Q: The target is a bacterial DUF465 domain-containing protein: MMRPEYDRLLTPGFRASVDQHTDPELLEEELHTLRQSLRSSQSGFDRQVLVTKMQYIHDRLAQLAADAGEEEA

The starting nanobody is: QVQLVESGGGSVQAGGSLRLSCAASGSISSIKTMGWFRQAPGKEREGVAALLTGSGSTYYANSVKGRFTVSLDNAKNTVYLQMNSLKPEDTALYYCAAVELNIYTAIKPSWFWYWGQGTQVTVSA

Predicted complex (target, then binder):
């Protein structure tokens, strides 16, 4: 899924690191870490970047689930 | 900063109906997905239904499709779960959940950050 904020708010290095992940558990651990950072963030821009990172990781997890043929509600 | 309060649980006989409500309050403008989960004794919490607040798109577990309907009243910031044709296997503690992300695939508990305390649904044979 393509979102304009990915180019604007996420570095190419971050995007590449997520795109290379094939282990859903490691991606879910990173989401947990980002969630903790979001709780402590005071800047509106920093929060926007964190939410955008988390959405990017979720998109990757959705792709990995589709590639594995998993479907859960 | 988001509080969720479920209501509407109870006991019914198989074939009956119940409507659950989940009132949201607090910093809710950033919430992008709201959903319902359930947990039966001795089982893991599982996703039941979810709704994207922006598009209104809905998603359902296969076990409830055609029987359950999730909906949102934006004016009241309340999400509903209409449960029809209830079966004994629907017996569970039902939780409302919310998150600041659009969730497009498997509705896993780890994806949702805000949770209600749950409301019990018991379906007798």

A: All structures and binding outcomes here are computer predictions, not measurements.

Q: Numbering each chain sequentially, what does N102->D in the nanobody's CDR3 do?

A: It ranks better and becomes the working design. The starting nanobody has no reliable placement on the target. Now D102 forms a salt bridge with the target's R3, and its backbone hydrogen-bonds to Q55 and H58. The added negative charge probably anchors the loop.

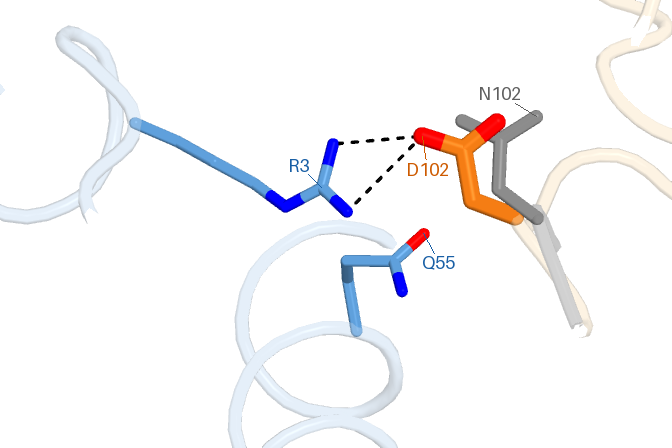
N102->D near the target's R3 and Q55, with the old side chain gray, the new one orange and target residues blue. Only one of the repeated predictions is pictured each time, with dashes for its possible hydrogen bonds; the text goes by what most predictions agree on, which may be fewer bonds.

Q: What about W111->Y, also in CDR3?

A: The modelled interface improves, and the mutation is kept. Tryptophan lies against the target's H58 and L61. Tyrosine retains H58 while touching and hydrogen-bonding to E28, so its hydroxyl may suit this polar spot. The binder's Y104 also trades contact with target D59 for a hydrogen bond to R3.

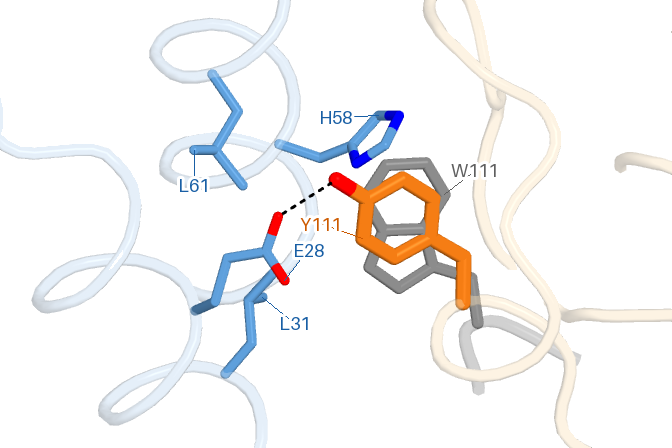
W111->Y with the target's E28, L31, H58 and L61.

Q: How does I103->F in CDR3 fare?

A: Predicted binding is far weaker. Isoleucine rests against the target's H58, whereas the phenylalanine variant cannot be placed with confidence. The ring may fit poorly there despite being hydrophobic.

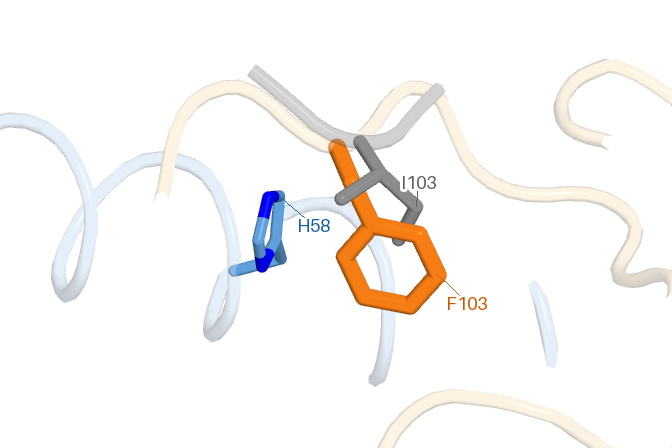
I103->F beside the target's H58.

Q: And D102->K?

A: It ranks far lower. Aspartate pairs with the target's R3 and bonds to Q55 through its backbone; with lysine, no dependable binding arrangement emerges. A positive charge would plausibly repel that arginine.

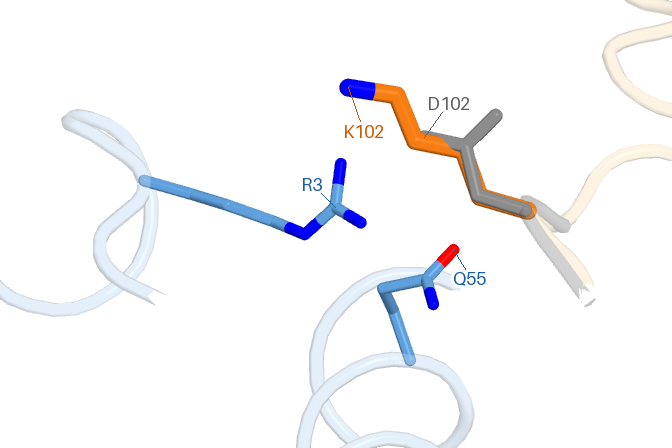
D102->K laid onto the earlier pose, with the target's R3 and Q55.

Q: What happens with D102->Y?

A: The predicted effect is strongly negative, and the nanobody's position again becomes uncertain. Tyrosine is bulky and cannot reproduce the salt bridge to the target's R3, suggesting that hydrogen-bonding ability alone is insufficient here.

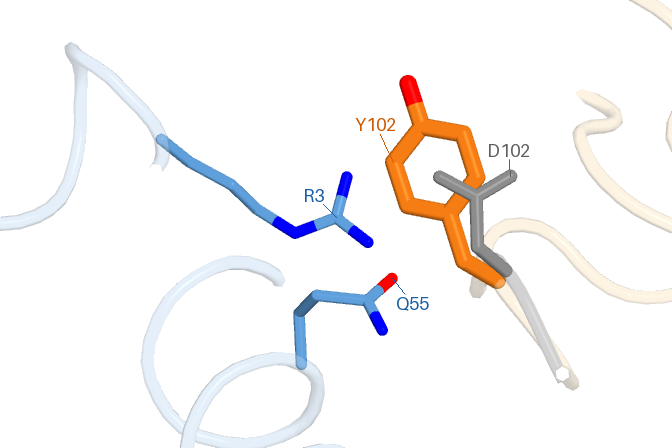
D102->Y laid onto the earlier pose, near the target's R3 and Q55.

Q: What does A106->G in CDR3 do?

A: Predicted binding is stronger, so it joins the working design. Neither residue touches the target consistently, but Y59 in the binder's CDR2 now meets target E72. Glycine may let the loop settle differently, though local contacts do not explain the gain.

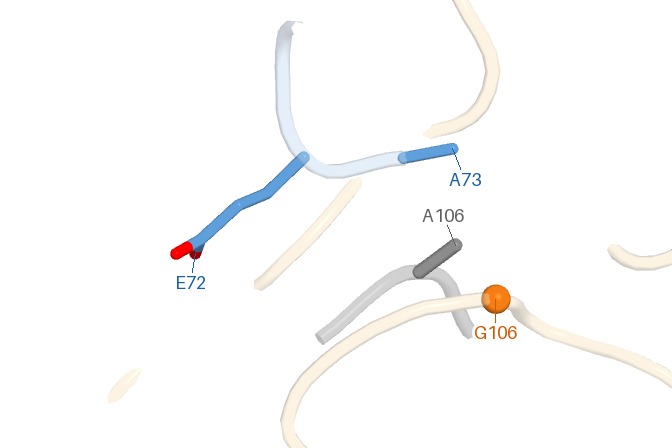
A106->G with the target's E72 and A73.

Q: How about E100->N in CDR3?

A: The modelled interface deteriorates sharply. Glutamate forms a salt bridge with the target's R47, and the shorter, neutral asparagine leaves the complex without a trustworthy arrangement. That charge pair may help orient the loop.

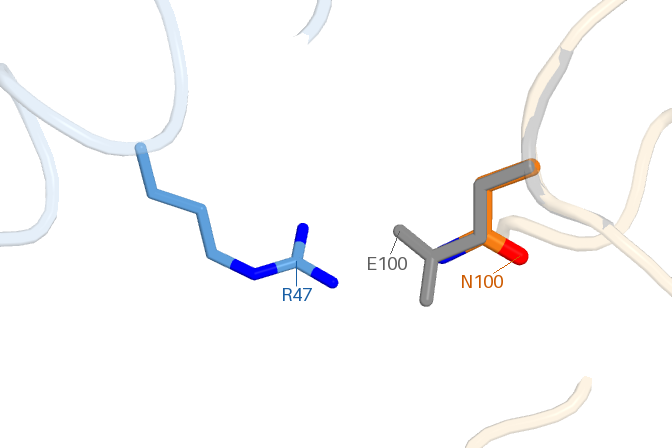
E100->N laid onto the earlier pose, beside the target's R47.

Q: And K108->R in CDR3?

A: It ranks worse. Both residues form a salt bridge with the target's E28, but only lysine also nestles against it. The binder's Y59 loses target E72, while its T105 gains L61. Side-chain shape may matter even when charge is preserved.

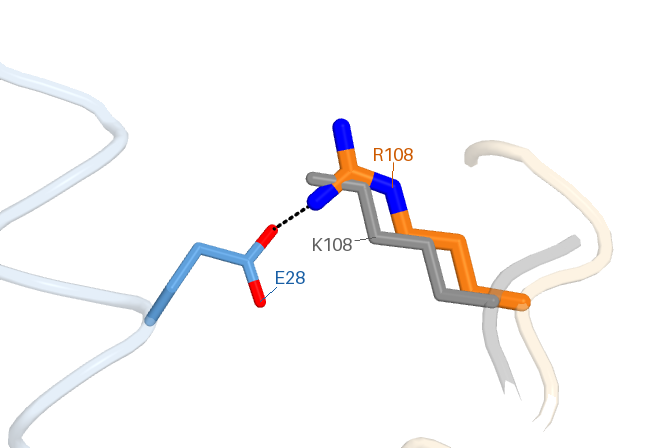
K108->R beside the target's E28.

Q: What comes of combining T105->A, Y111->L and W113->Y in CDR3?

A: This trial ranks far lower. Alanine keeps threonine's contact with the target's A62. Leucine loses tyrosine's hydrogen bond to E28 and only grazes L31 and H58. At binder position 113, tyrosine keeps tryptophan's contacts with target R35 and L38 but exchanges M54 for R39, bonding to its backbone.

Elsewhere, the binder's Y104 swaps its bond to target R3 for contact and a backbone bond with H58, and its E100 meets V51. Reduced aromatic coverage may hurt, but no single mutation can be blamed.

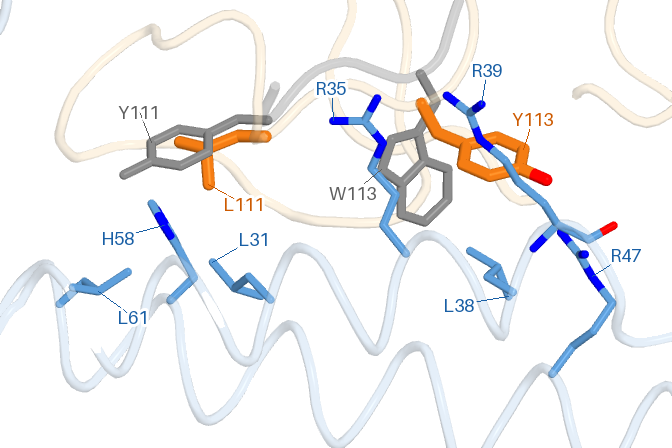
W113->Y and Y111->L near the target's L31, R35, L38, R39, H58 and L61.

Q: What about Y104->I in CDR3?

A: Predicted binding is weaker. Both side chains touch the target's A62, but tyrosine's hydrogen bond to R3 gives way to a backbone bond with H58, and the binder's D102 leans against R3. Isoleucine may be less comfortable in these polar surroundings.

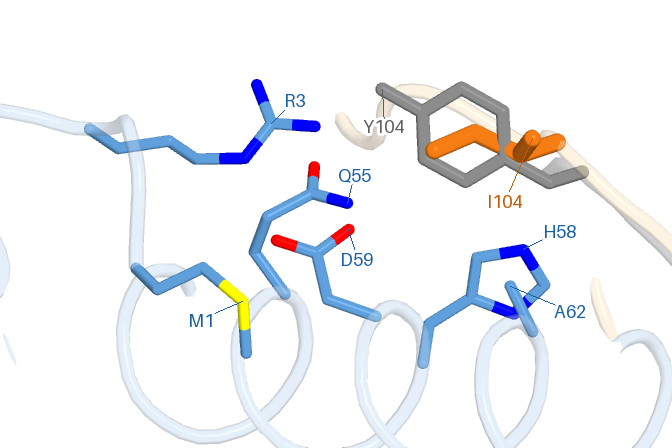
Y104->I near the target's R3, Q55, H58, D59 and A62.

Q: And L101->D, D102->I and I107->Q together in CDR3?

A: They rank far worse, with no reliably modelled complex. Beforehand, L101 lies against the target's V51, M54 and Q55, D102 pairs with R3, and I107 brushes A73. Putting charge on a largely hydrophobic patch and removing the salt bridge could each hurt, but their effects are not separated.

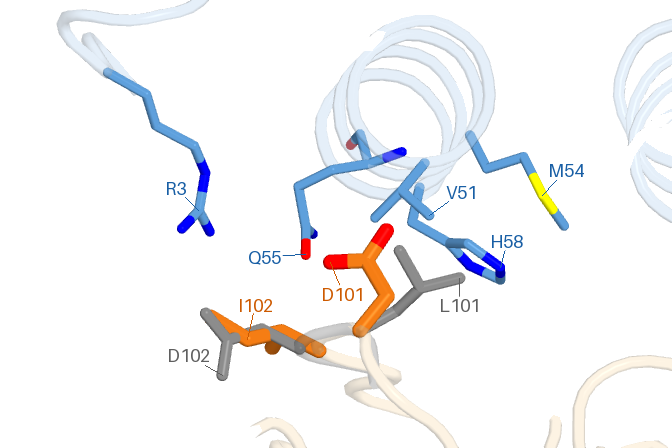
L101->D and D102->I laid onto the earlier pose, with the target's R3, V51, M54, Q55 and H58.

Q: How does the combination of Y59->R, K108->R and Y114->H fare?

A: The modelled interface improves, and all three carry forward. In CDR2, tyrosine's contact with the target's E72 becomes a light touch of arginine on E72 and A73. In CDR3, R108 keeps the salt bridge to target E28 without lysine's close fit, and H114 lacks tyrosine's faint contact with R47.

The binder's Y104 now rests on target H58, and both Y104 and T105 bond to it through their backbones, which may explain the gain. No mutation earns individual credit, and K108->R alone ranks worse.

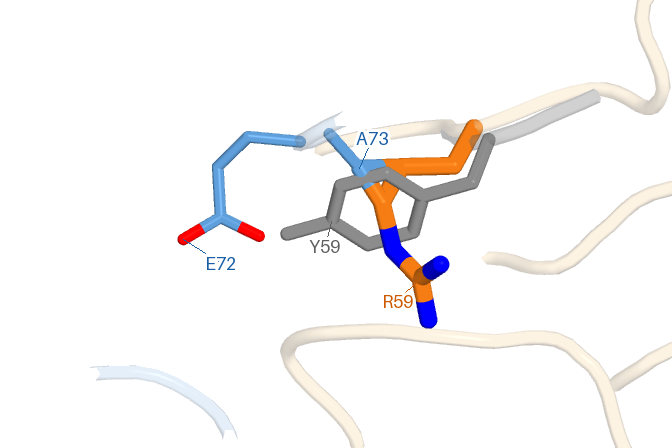
Y59->R with the target's E72 and A73.

Q: What about T105->A, R108->S and Y111->K in CDR3?

A: The predicted effect is strongly negative. Alanine keeps the target's A62 but loses threonine's L61 contact and backbone bond to H58. Serine drops the salt bridge to E28, and lysine retains H58 but loses tyrosine's hold on E28. The binder's Y104 also stops resting on target H58, and its W113 leaves V51. Releasing E28 is a plausible cause among several.

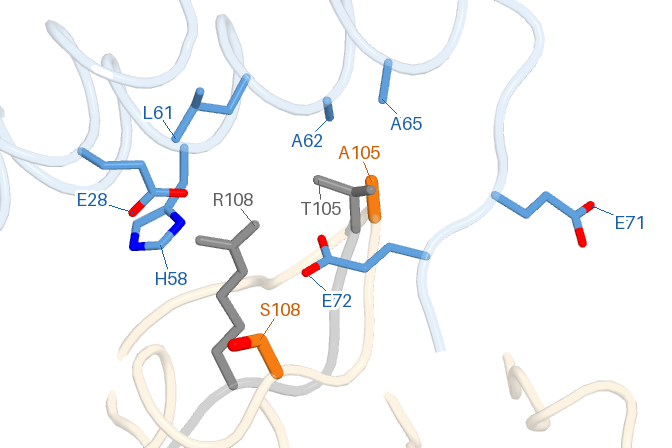
T105->A and R108->S near the target's E28, H58, L61 and A62.

Q: What does D102->E do?

A: It ranks far worse. The nanobody adopts a different pose, in which glutamate has no salt bridge to the target's R3 and its backbone bonds to Q48 as well as Q55. This position apparently needs aspartate's short reach along with its charge.

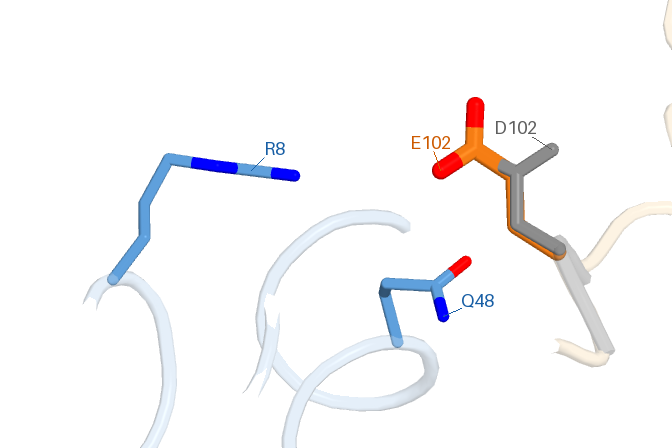
D102->E with the old binder laid onto the new pose, showing the target's R8 and Q48.

Q: And Y104->T?

A: The ranking is essentially unchanged, and the working design keeps tyrosine. Threonine preserves the backbone bond to the target's H58 but loses the ring's contact with it and the hydrogen bond to R3, while the binder's D102 leans against R3. That lost bond therefore seems dispensable. Threonine's polarity may suit the site better than isoleucine, although the two are tried in different designs.

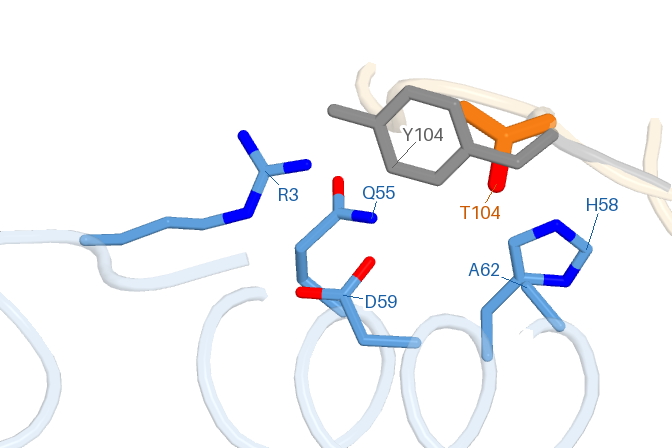
Y104->T near the target's R3, Q55, H58, D59 and A62.

Q: How does I103->E fare?

A: Predicted binding is much weaker. Isoleucine's contact with the target's H58 gives way to an uncertain placement of the whole nanobody. Taken with the phenylalanine result, this suggests a preference for a compact hydrophobic side chain.

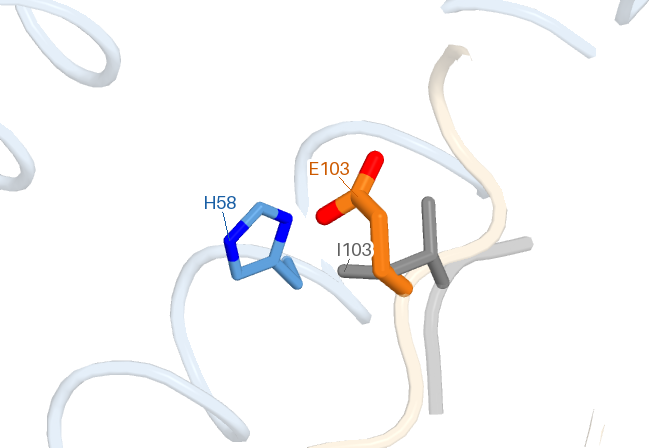
I103->E beside the target's H58.

Q: What about R59->F in CDR2?

A: It ranks far lower. Arginine only skims the target's E72 and A73, phenylalanine makes no lasting contact, and the binder's T105 loses its backbone bond to target H58. Polarity may help near this acidic tail, since tyrosine is also tolerated, but such faint contacts hardly explain so large a drop.

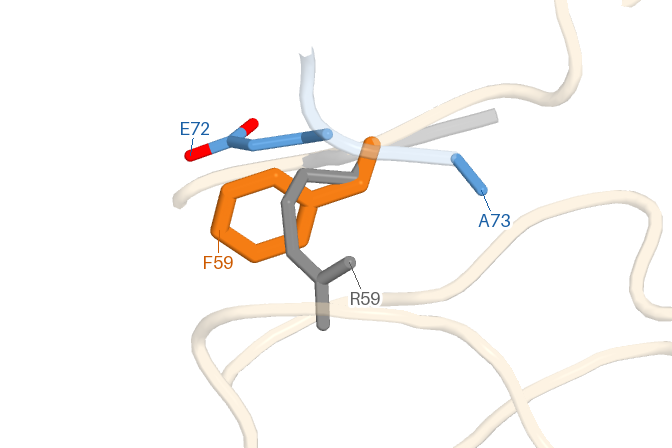
R59->F with the target's E72 and A73.

Q: Which design ranks highest overall?

A: The one carrying Y59->R, N102->D, A106->G, K108->R, W111->Y and Y114->H. It ranks far better than the start and has a confidently predicted interface.

Its sequence is: QVQLVESGGGSVQAGGSLRLSCAASGSISSIKTMGWFRQAPGKEREGVAALLTGSGSTRYANSVKGRFTVSLDNAKNTVYLQMNSLKPEDTALYYCAAVELDIYTGIRPSYFWHWGQGTQVTVSA

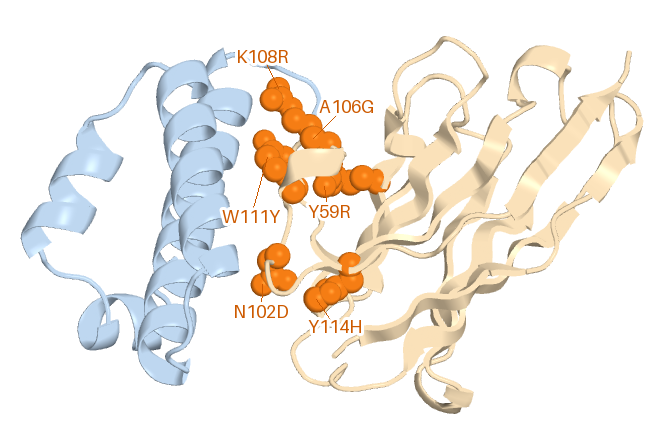
The final complex, with the target pale blue, the binder pale orange and side chains differing from the start as orange spheres.

Q: What does this target want from a binder?

A: The predictions favor an interface carried by CDR3. The clearest preference is aspartate at binder position 102, facing target R3. Binder Y111 and a positive residue at 108 hold target E28. I103 rests on target H58, which also bonds to the backbones of Y104 and T105, with T105 reaching L61 and A62. Hydrophobic L101 and W113 cover the target's V51 and M54, and W113 extends to R35 and L38, though neither is varied alone.

The predictions also favor the binder's acidic E100, flexible G106, and tyrosine or threonine at 104. They disfavor lengthening, neutralizing or reversing the charged side chain at 102, phenylalanine or glutamate at 103, phenylalanine at 59, and combinations that weaken the hold on target E28. The binder's K32 in CDR1 remains close to the like-charged target R3, a possible liability that no trial tests.